Side-chain substitutions in a minibinder against a group II intron maturase domain

The binder covers a largely hydrophobic surface on its target, a group II intron maturase-specific domain-containing protein from Bacillota. Phenylalanine and isoleucine side chains on β-strands form the floor of this site. A loop bearing phenylalanine and leucine borders it, as does a helix presenting asparagine and tyrosine.

Target sequence: MASLTKFLEEKLKLRVNRDKSAVDRPWKRKFLGFTFYQFYGKIGIRVHQKSINKFKAKIKEITSRSTGKSIDYRMQKLKQCIIGWINYFGIADISKLTKELDEWTRRRLRMCFWKQWKKIKTKHDNLKRLGANEQKAWEYANTRKGYWRISNSPILSTTLTNTYLETIGYTSIHKRYKQVH

Starting design, a helical minibinder of 73 residues: SNIIREILKLAAQIVLRKERQAEEVERNGDEELAQKKMAEIRKGTKEEFKDFSEEERKMFYELFAEKMKEAMS

Here is the predicted structure of the unmutated complex.
């Protein structure tokens, strides 16, 4: 064991080096997919952007419009992905991030529904079944908007609601985070 | 500084959480997967410490031992 004096000298030298480096801020140091931040003299944990991007890429793959995967299949795969990710990263201070990821994922799911419905009559019939009035169901079923644009529209958020998506199997990222954090 | 020590405390917490998750996989009956996860944790931890000084690594293991005791109490 190095002497106490030598130990303290190395700590001071290390701190000086970090203050002078291009990486002066604790949040730039990556550790096992996490980053750190300082707030009012305390150090906290966040998730490194590369880890967030990898998670989003997996969700994007599961919710891709390019395959004929069922909604039930997608819900099952999302559940596995979300639970695994939150079990790993749930120690971090990411409450706001998990809400944003939920909003984005739900929007992608709504896009999948819109593609699955395909025909104007099918879109109309499903919008009506989910609570839209006749006029709005026809208006939006005839839209020329692309899948991503329509997935952010009030018609889809008020029919394929957050609650409805959960009842058919969507695992909320934020709710899981609150259980493990 | 206290900043480096606090970062290393949180790093120890992260490693402990990952090890506990691997132990849970073993308890669920998948010893081979658990061994692979544990080896991955050890390799990943060693790789991350390439940016750390020898003294920082020593401090990490001291803090890790402290966190292990706290988790067992």
């Amino acid at each position: 064991m190095a002497s106490l004096t030598k130990f303290l000298e190395e700590k001071l030298k290390l701190r000086v080096n970090r203050d002078k480096s291009a990486v002066d801020r604790p949040w730039k140091r990556k550790f096992l997919g996490f980053t750190f931040y300082q707030f009012y003299g305390k150090i906290g944990i966040r998730v490194h952007q590369k880890s967030i991007n990898k998670f989003k890429a997996k969700i994007k793959e599961i919710t891709s419009r390019s395959t004929g995967k069922s909604i039930d299949y997608r819900m099952q795969k999302l559940k596995q992905c979300i639970i695994g990710w939150i079990n790993y990263f749930g120690i971090a201070d990411i409450s706001k991030l998990t809400k944003e990821l939920d909003e984005w994922t739900r929007r992608r799911l709504r896009m999948c529904f819109w593609k699955q419905w395909k025909k104007i009559k099918t879109k109309h019939d499903n919008l009506k079944r989910l609570g839209a009035n006749e006029q709005k169901a026809w208006e939006y079923a005839n839209t020329r908007k692309g899948y991503w644009r329509i997935s952010n529209s009030p018609i889809l958020s008020t029919t394929l609601t957050n609650t409805y998506l959960e009842t058919i199997g969507y695992t909320s990222i934020h709710k899981r985070y609150k259980q493990v954090h | 500084s206290n900043i480096i020590r606090e970062i290393l405390k949180l790093a120890a917490q992260i490693v402990l959480r990952k090890e506990r998750q691997a132990e849970e996989v073993e308890r669920n009956g998948d010893e081979e997967l658990a061994q692979k996860k544990m080896a991955e944790i050890r390799k990943g931890t060693k790789e991350e410490f390439k940016d750390f000084s020898e003294e920082e690594r020593k401090m990490f293991y001291e803090l890790f031992a402290e966190k292990m005791k706290e988790a067992m109490s």

All structures and binding effects described here are computed, and none is measured.

In the starting model, the binder's first helix lays Ile7, Leu10 and Ile14 against the target's strands, while its Arg17 and Gln21 form hydrogen bonds to the backbone of target Asn87. The second helix meets the target loop at Phe31 and Leu32. Each variant is made from, and compared with, the current lead, meaning the best design so far. The starting design is the first to hold that place.

1. The substitution p.Ile3Thr alters a first-helix residue that rests against target Ile43. Predicted binding is reduced, and the variant is set aside. Its placement on the target is too uncertain to assign contacts. Threonine keeps the branched shape of isoleucine but is shorter, so it may fail to reach the target here.

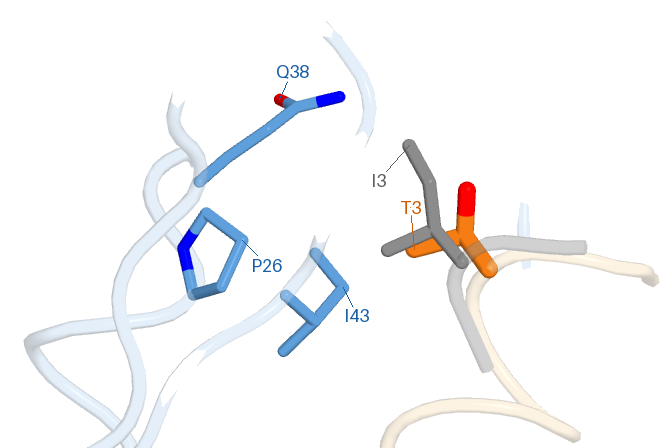
Overlay of p.Ile3Thr near target Pro26, Gln38 and Ile43, with the old side chain gray, the new one orange and target residues blue. Each close-up shows one of several predicted models, with close polar atoms joined by dashes; the discussion ignores those that don't recur across predictions.

2. Binder Ile14, midway along the first helix, sits among target Leu32, Phe34, Phe36 and Ile45. With p.Ile14Val, computed binding goes down, so isoleucine stays. No reliable binding geometry emerges. Valine is just one carbon smaller, which suggests that this hydrophobic hollow needs to be filled closely.

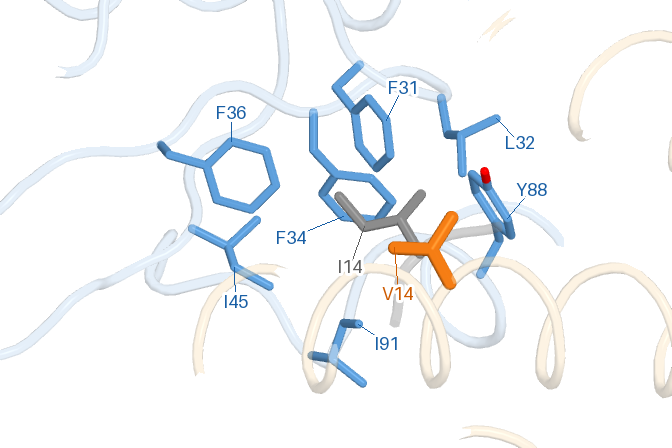
The p.Ile14Val site among target Phe31, Leu32, Phe34, Phe36 and Ile45.

3. Further along that helix, p.Gln21His replaces a glutamine hydrogen-bonded to the backbone of target Asn87. The variant is expected to be a weaker binder and is not kept. The model cannot place it with confidence. Histidine can also form hydrogen bonds, but its rigid ring may not present a donor where the flexible glutamine does.

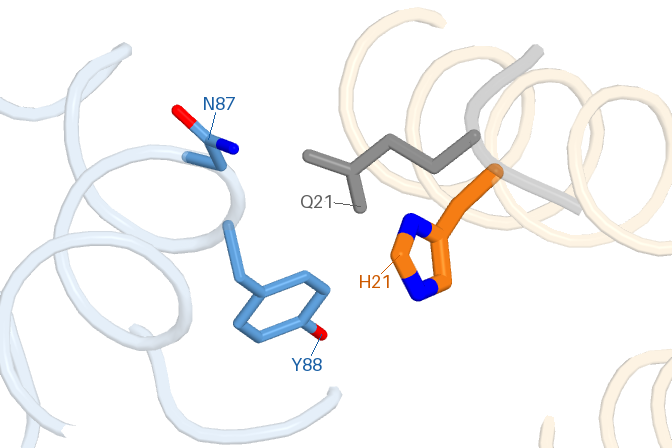
Close-up of p.Gln21His beside target Asn87 and Tyr88.

4. In p.Ala11Leu, the residue replaced is a first-helix alanine whose methyl group touches target Phe31. The predicted effect is negative, and the current lead stands. The bound arrangement is unresolved, but crowding is a plausible cause: where a helix lies close to an aromatic ring, a larger side chain can push the partners apart.

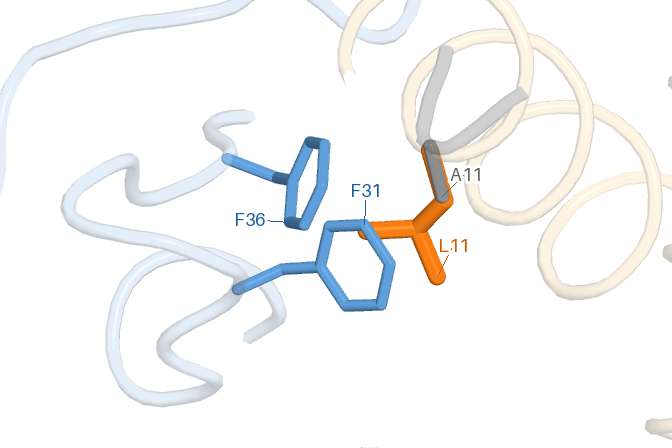
Overlay of p.Ala11Leu with target Phe31 and Phe36.

5. Binder Met59 lies in the third helix and has no consistent contact with the target. The substitution p.Met59Arg is expected to hurt binding greatly and is dropped. No dependable complex is obtained, and interface contacts do not explain the loss. A charged side chain may disturb packing among the binder's own helices.

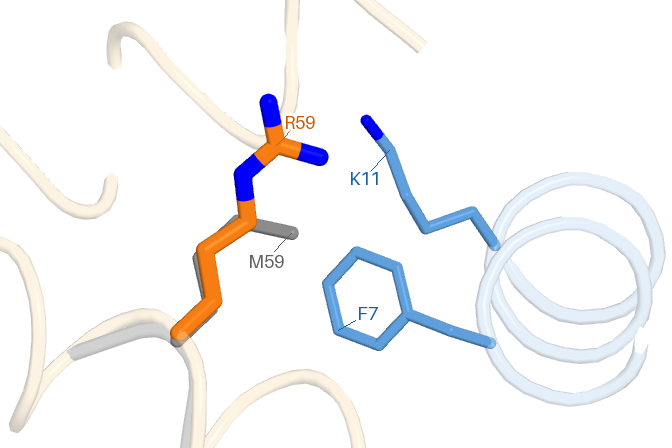
Overlay of p.Met59Arg, with target Phe7 and Lys11 drawn.

6. At the same position, p.Met59Phe exchanges the methionine, which lacks a regular target partner, for an aromatic residue. Predicted binding is reduced, so methionine remains. The binding geometry is again uncertain. Hydrophobic character alone appears insufficient, and the binder's fold may need the flexible, unbranched shape of methionine.

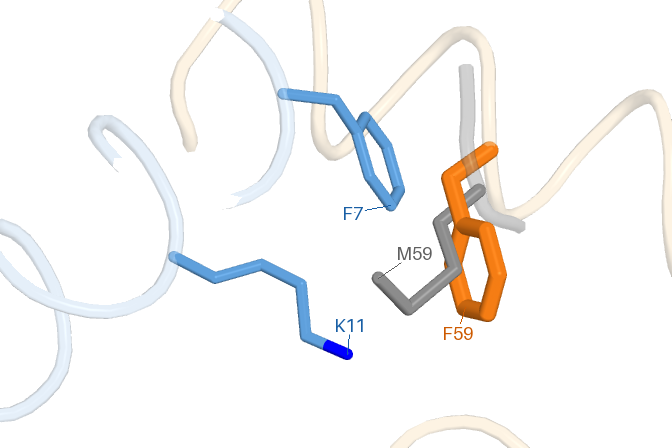
Overlay of p.Met59Phe, with target Phe7 and Lys11 drawn.

7. In the second helix, p.Phe49Leu replaces a ring that lies against target Phe31. Predicted binding is improved, and the variant becomes the current lead. Leucine keeps the Phe31 contact while the binder shifts on the target. Binder Lys18 gives up its contact with target Leu32 and its earlier hydrogen bond to Tyr88, and now touches Phe34 and bonds to the Tyr88 backbone. The smaller leucine probably lets the whole binder settle more favorably.

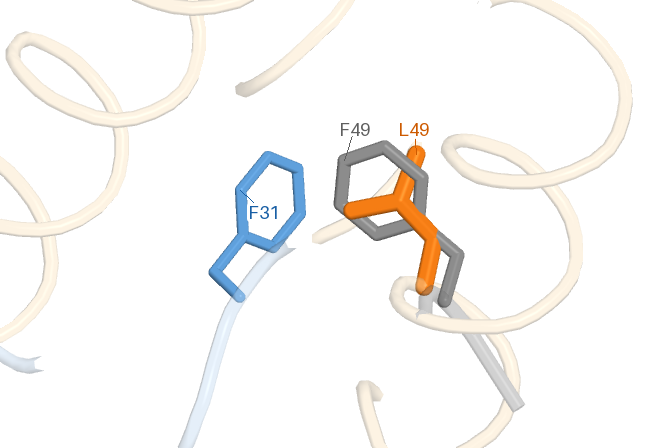
Overlay of p.Phe49Leu next to target Phe31.

8. The substitution p.Lys18Leu removes that first-helix lysine, which contacts target Phe34 and Tyr88 and hydrogen-bonds to the Tyr88 backbone. Computed binding goes down sharply, and the current lead keeps lysine. The variant finds no well-defined position on the target. Leucine's side chain cannot supply the hydrogen bond, on which this particular design may depend.

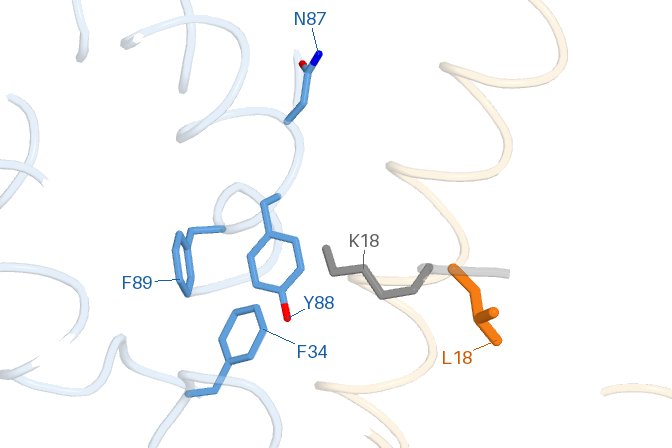
Overlay of p.Lys18Leu with target Phe34, Asn87, Tyr88 and Phe89.

9. Binder Glu48, in the second helix, touches target Phe31 and Leu32 and hydrogen-bonds to the Leu32 backbone. The predicted effect of p.Glu48Asn is positive, and it joins p.Phe49Leu in the current lead. The binder shifts again, with asparagine retaining the Phe31 contact and the hydrogen bond but no longer packing against Leu32. A neutral side chain is probably less costly than a carboxylate to withdraw from water beside these hydrophobic residues.

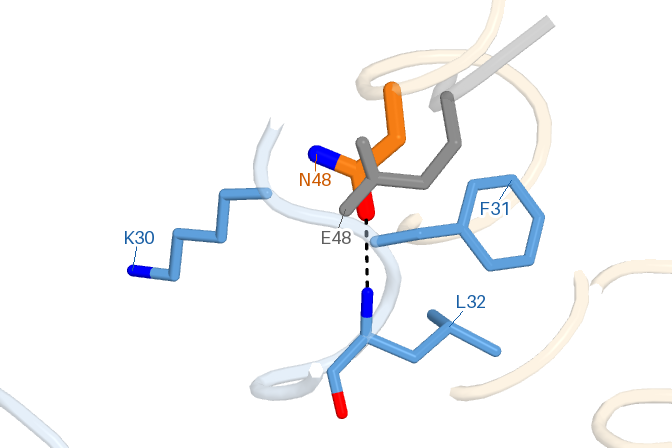
The p.Glu48Asn site beside target Lys30, Phe31 and Leu32.

10. The substitution p.Lys18Leu is now made in the design carrying Asn48, where the lysine still touches target Phe34 and Tyr88 and bonds to the Tyr88 backbone. Computed binding goes up, making this variant the current lead. Leucine lies against Tyr88 with no hydrogen bond. Only binder residue 48 distinguishes this sequence from variant 8, so the effect at position 18 depends on it. The shift accompanying Asn48 may position leucine to make good use of the tyrosine ring.

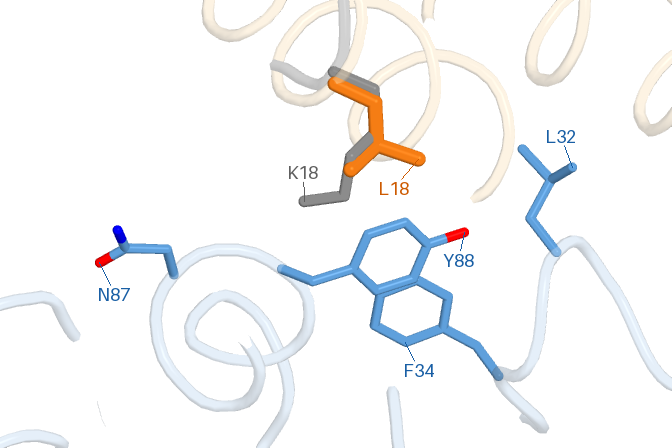
Close-up of p.Lys18Leu with target Leu32, Phe34, Asn87 and Tyr88.

11. In the current lead, binder Ile3 rests on target Trp27. With p.Ile3Gln, predicted binding is essentially unchanged, and isoleucine is retained. Glutamine touches the same tryptophan, plausibly through its methylene groups. Reach may matter more than polarity at this edge, although the shorter threonine is assessed only in the starting design.

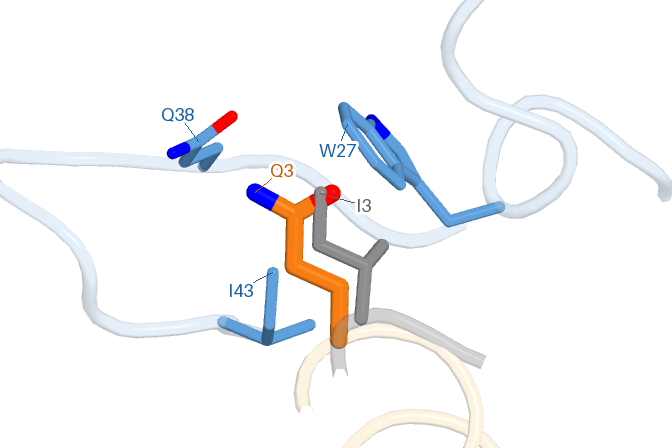
The p.Ile3Gln site near target Trp27, Gln38 and Ile43.

12. The substitution p.Ala11Val adds two methyl groups to the binder alanine facing target Phe31. The variant is expected to be a much weaker binder and is discarded. It cannot be placed reliably on the target. Both valine and leucine fare worse than alanine, which points to a tight space. Valine also branches next to the backbone, a shape that helices accommodate poorly.

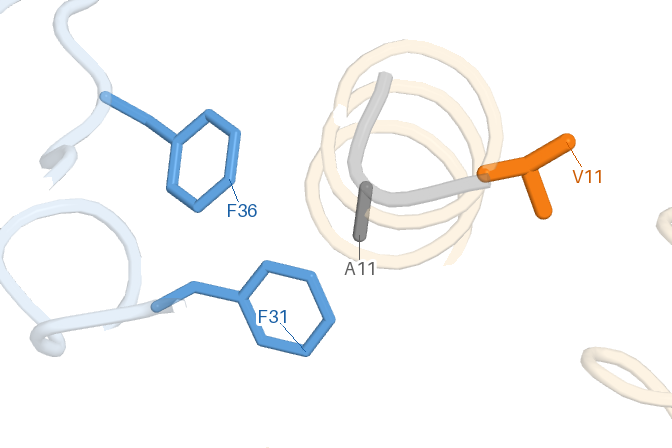
Overlay of p.Ala11Val with target Phe31 and Phe36.

13. Binder Glu47, in the second helix, makes no lasting contact with the target. After p.Glu47Val, computed binding stays about level, and the current lead is kept. Valine also lies clear of the interface. Elsewhere, binder Ile3 reaches target Ile43, and binder Gln13 and Ile14 reach target Ile91, but these added contacts bring no evident advantage.

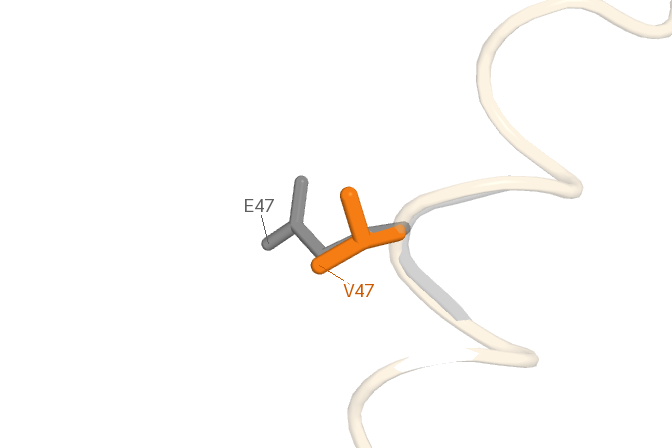
Close-up of p.Glu47Val, with no target residue near enough to be drawn.

14. The substitution p.Asn48Tyr replaces the asparagine that touches target Phe31 and bonds to the Leu32 backbone. The predicted effect is roughly neutral, so asparagine stays. Tyrosine spreads over target Trp27, Arg29, Lys30, Phe31 and Phe36, hydrogen-bonding to the Trp27 backbone and, through its own backbone, to Arg29. Binder Ile7 gains target Ile43, and binder Ile14 gains target Phe31 and Ile91. However, binder Leu49 and Phe60 lose Phe31, so the gains and losses may cancel.

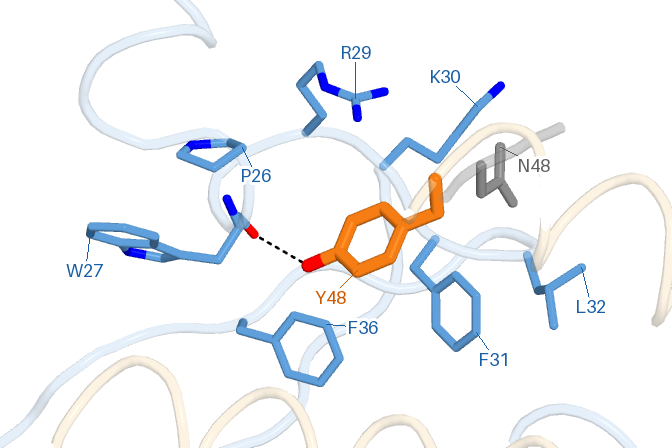
The p.Asn48Tyr site among target Trp27, Arg29, Lys30, Phe31, Leu32 and Phe36.

15. With p.Asn48Ser, a shorter polar residue takes the asparagine's place against target Phe31 and the Leu32 backbone. Predicted binding is about the same, and the substitution is not adopted. Serine preserves both the packing and the hydrogen bond, although binder Thr45 loses touch with Phe31. A small hydroxyl group appears able to stand in for the amide.

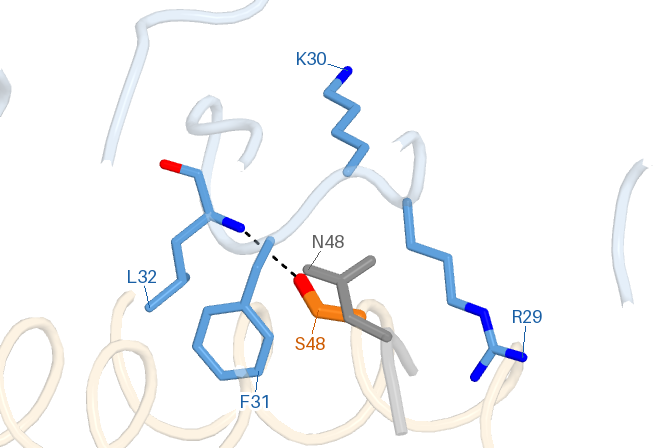
Close-up of p.Asn48Ser with target Arg29, Lys30, Phe31 and Leu32.

16. In p.Asn48Leu, the same asparagine, with its contact to target Phe31 and bond to Leu32, gives way to a nonpolar residue of similar size. This is expected neither to help nor to hurt appreciably, and the current lead stands. Leucine touches Phe31 without the hydrogen bond. Binder Thr45, Leu49 and Phe60 leave that ring, while binder Ile14 reaches it and binder Ile3 and Ile7 meet target Ile43. The bond therefore seems dispensable, consistent with charge removal explaining variant 9.

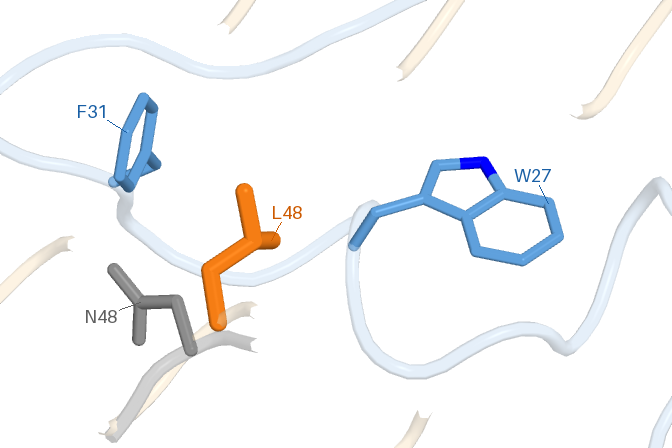
Overlay of p.Asn48Leu near target Trp27 and Phe31.

17. Binder Asp51, in the loop after the second helix, only grazes target Arg29. Computed binding holds roughly steady with p.Asp51Trp, which is not carried forward. Tryptophan lies against Arg29, binder Ile4 and Gln13 gain target Trp27 and Ile91 respectively, and binder Asn48 bonds to the target Lys30 backbone. Contacts along the rim may be too exposed or mobile to add much.

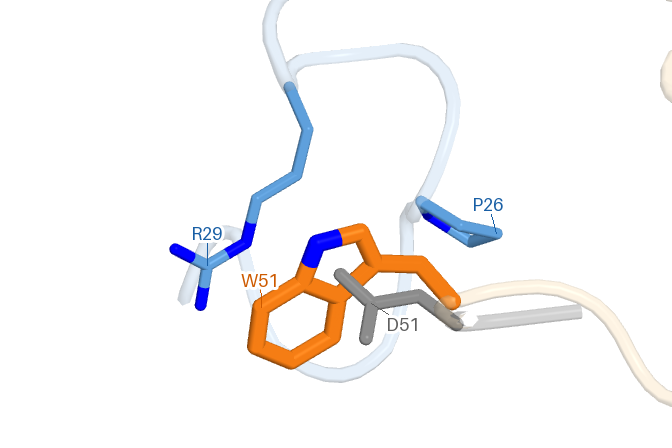
The p.Asp51Trp site beside target Pro26 and Arg29.

18. The substitution p.Leu18Ile exchanges the binder leucine resting on target Tyr88 for its isomer. Predicted binding is greatly reduced, so leucine is retained. The model gives no trustworthy arrangement for the complex. Since size and hydrophobicity hardly change, shape is the likely cause: branching nearer the backbone may spoil the fit to the tyrosine or strain the helix.

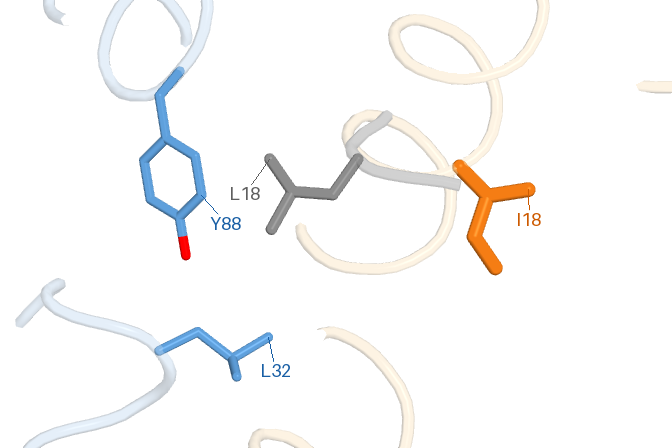
Overlay of p.Leu18Ile with target Leu32 and Tyr88.

The best design overall is variant 10, which combines p.Lys18Leu, p.Glu48Asn and p.Phe49Leu. It is expected to be a much stronger binder than the starting design, and its interface is modelled with confidence.

Final sequence: SNIIREILKLAAQIVLRLERQAEEVERNGDEELAQKKMAEIRKGTKENLKDFSEEERKMFYELFAEKMKEAMS

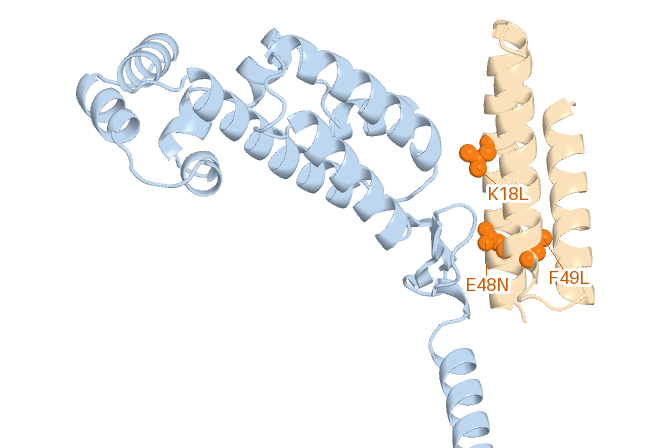
The whole final complex, with the target pale blue, the binder pale orange and the side chains that differ from the start as orange spheres.

Against this target, the predictions favor a helix that lays closely fitting aliphatic side chains on the strands. Binder Ile7, Leu10 and Ile14 together cover target Phe34, Phe36 and Ile43 through Ile45, and even shortening Ile14 to valine reduces predicted binding. Further along the helix, binder Arg17 and Gln21 supply hydrogen bonds to the backbone of target Asn87, with glutamine preferred to histidine. Leucine at binder position 18 suits target Tyr88 when the binder carries Asn48, but is strongly disfavored alongside Glu48. A substitution that fares badly in one background can thus deserve another test after the binder shifts.

Target Phe31 is the other focus of the interface, surrounded by binder Ala11, Val15, Thr45, Asn48, Leu49 and Phe60. Here the predictions favor a small alanine at position 11, leucine over phenylalanine at 49, and an uncharged residue at 48, where asparagine, serine, leucine and tyrosine perform similarly. They argue against enlarging Ala11, placing isoleucine at 18, or replacing Met59 with arginine or phenylalanine, even though that methionine has no steady target contact. The substitutions at peripheral binder positions 47 and 51 are tolerated, but the extra contacts that accompany them do not improve predicted binding.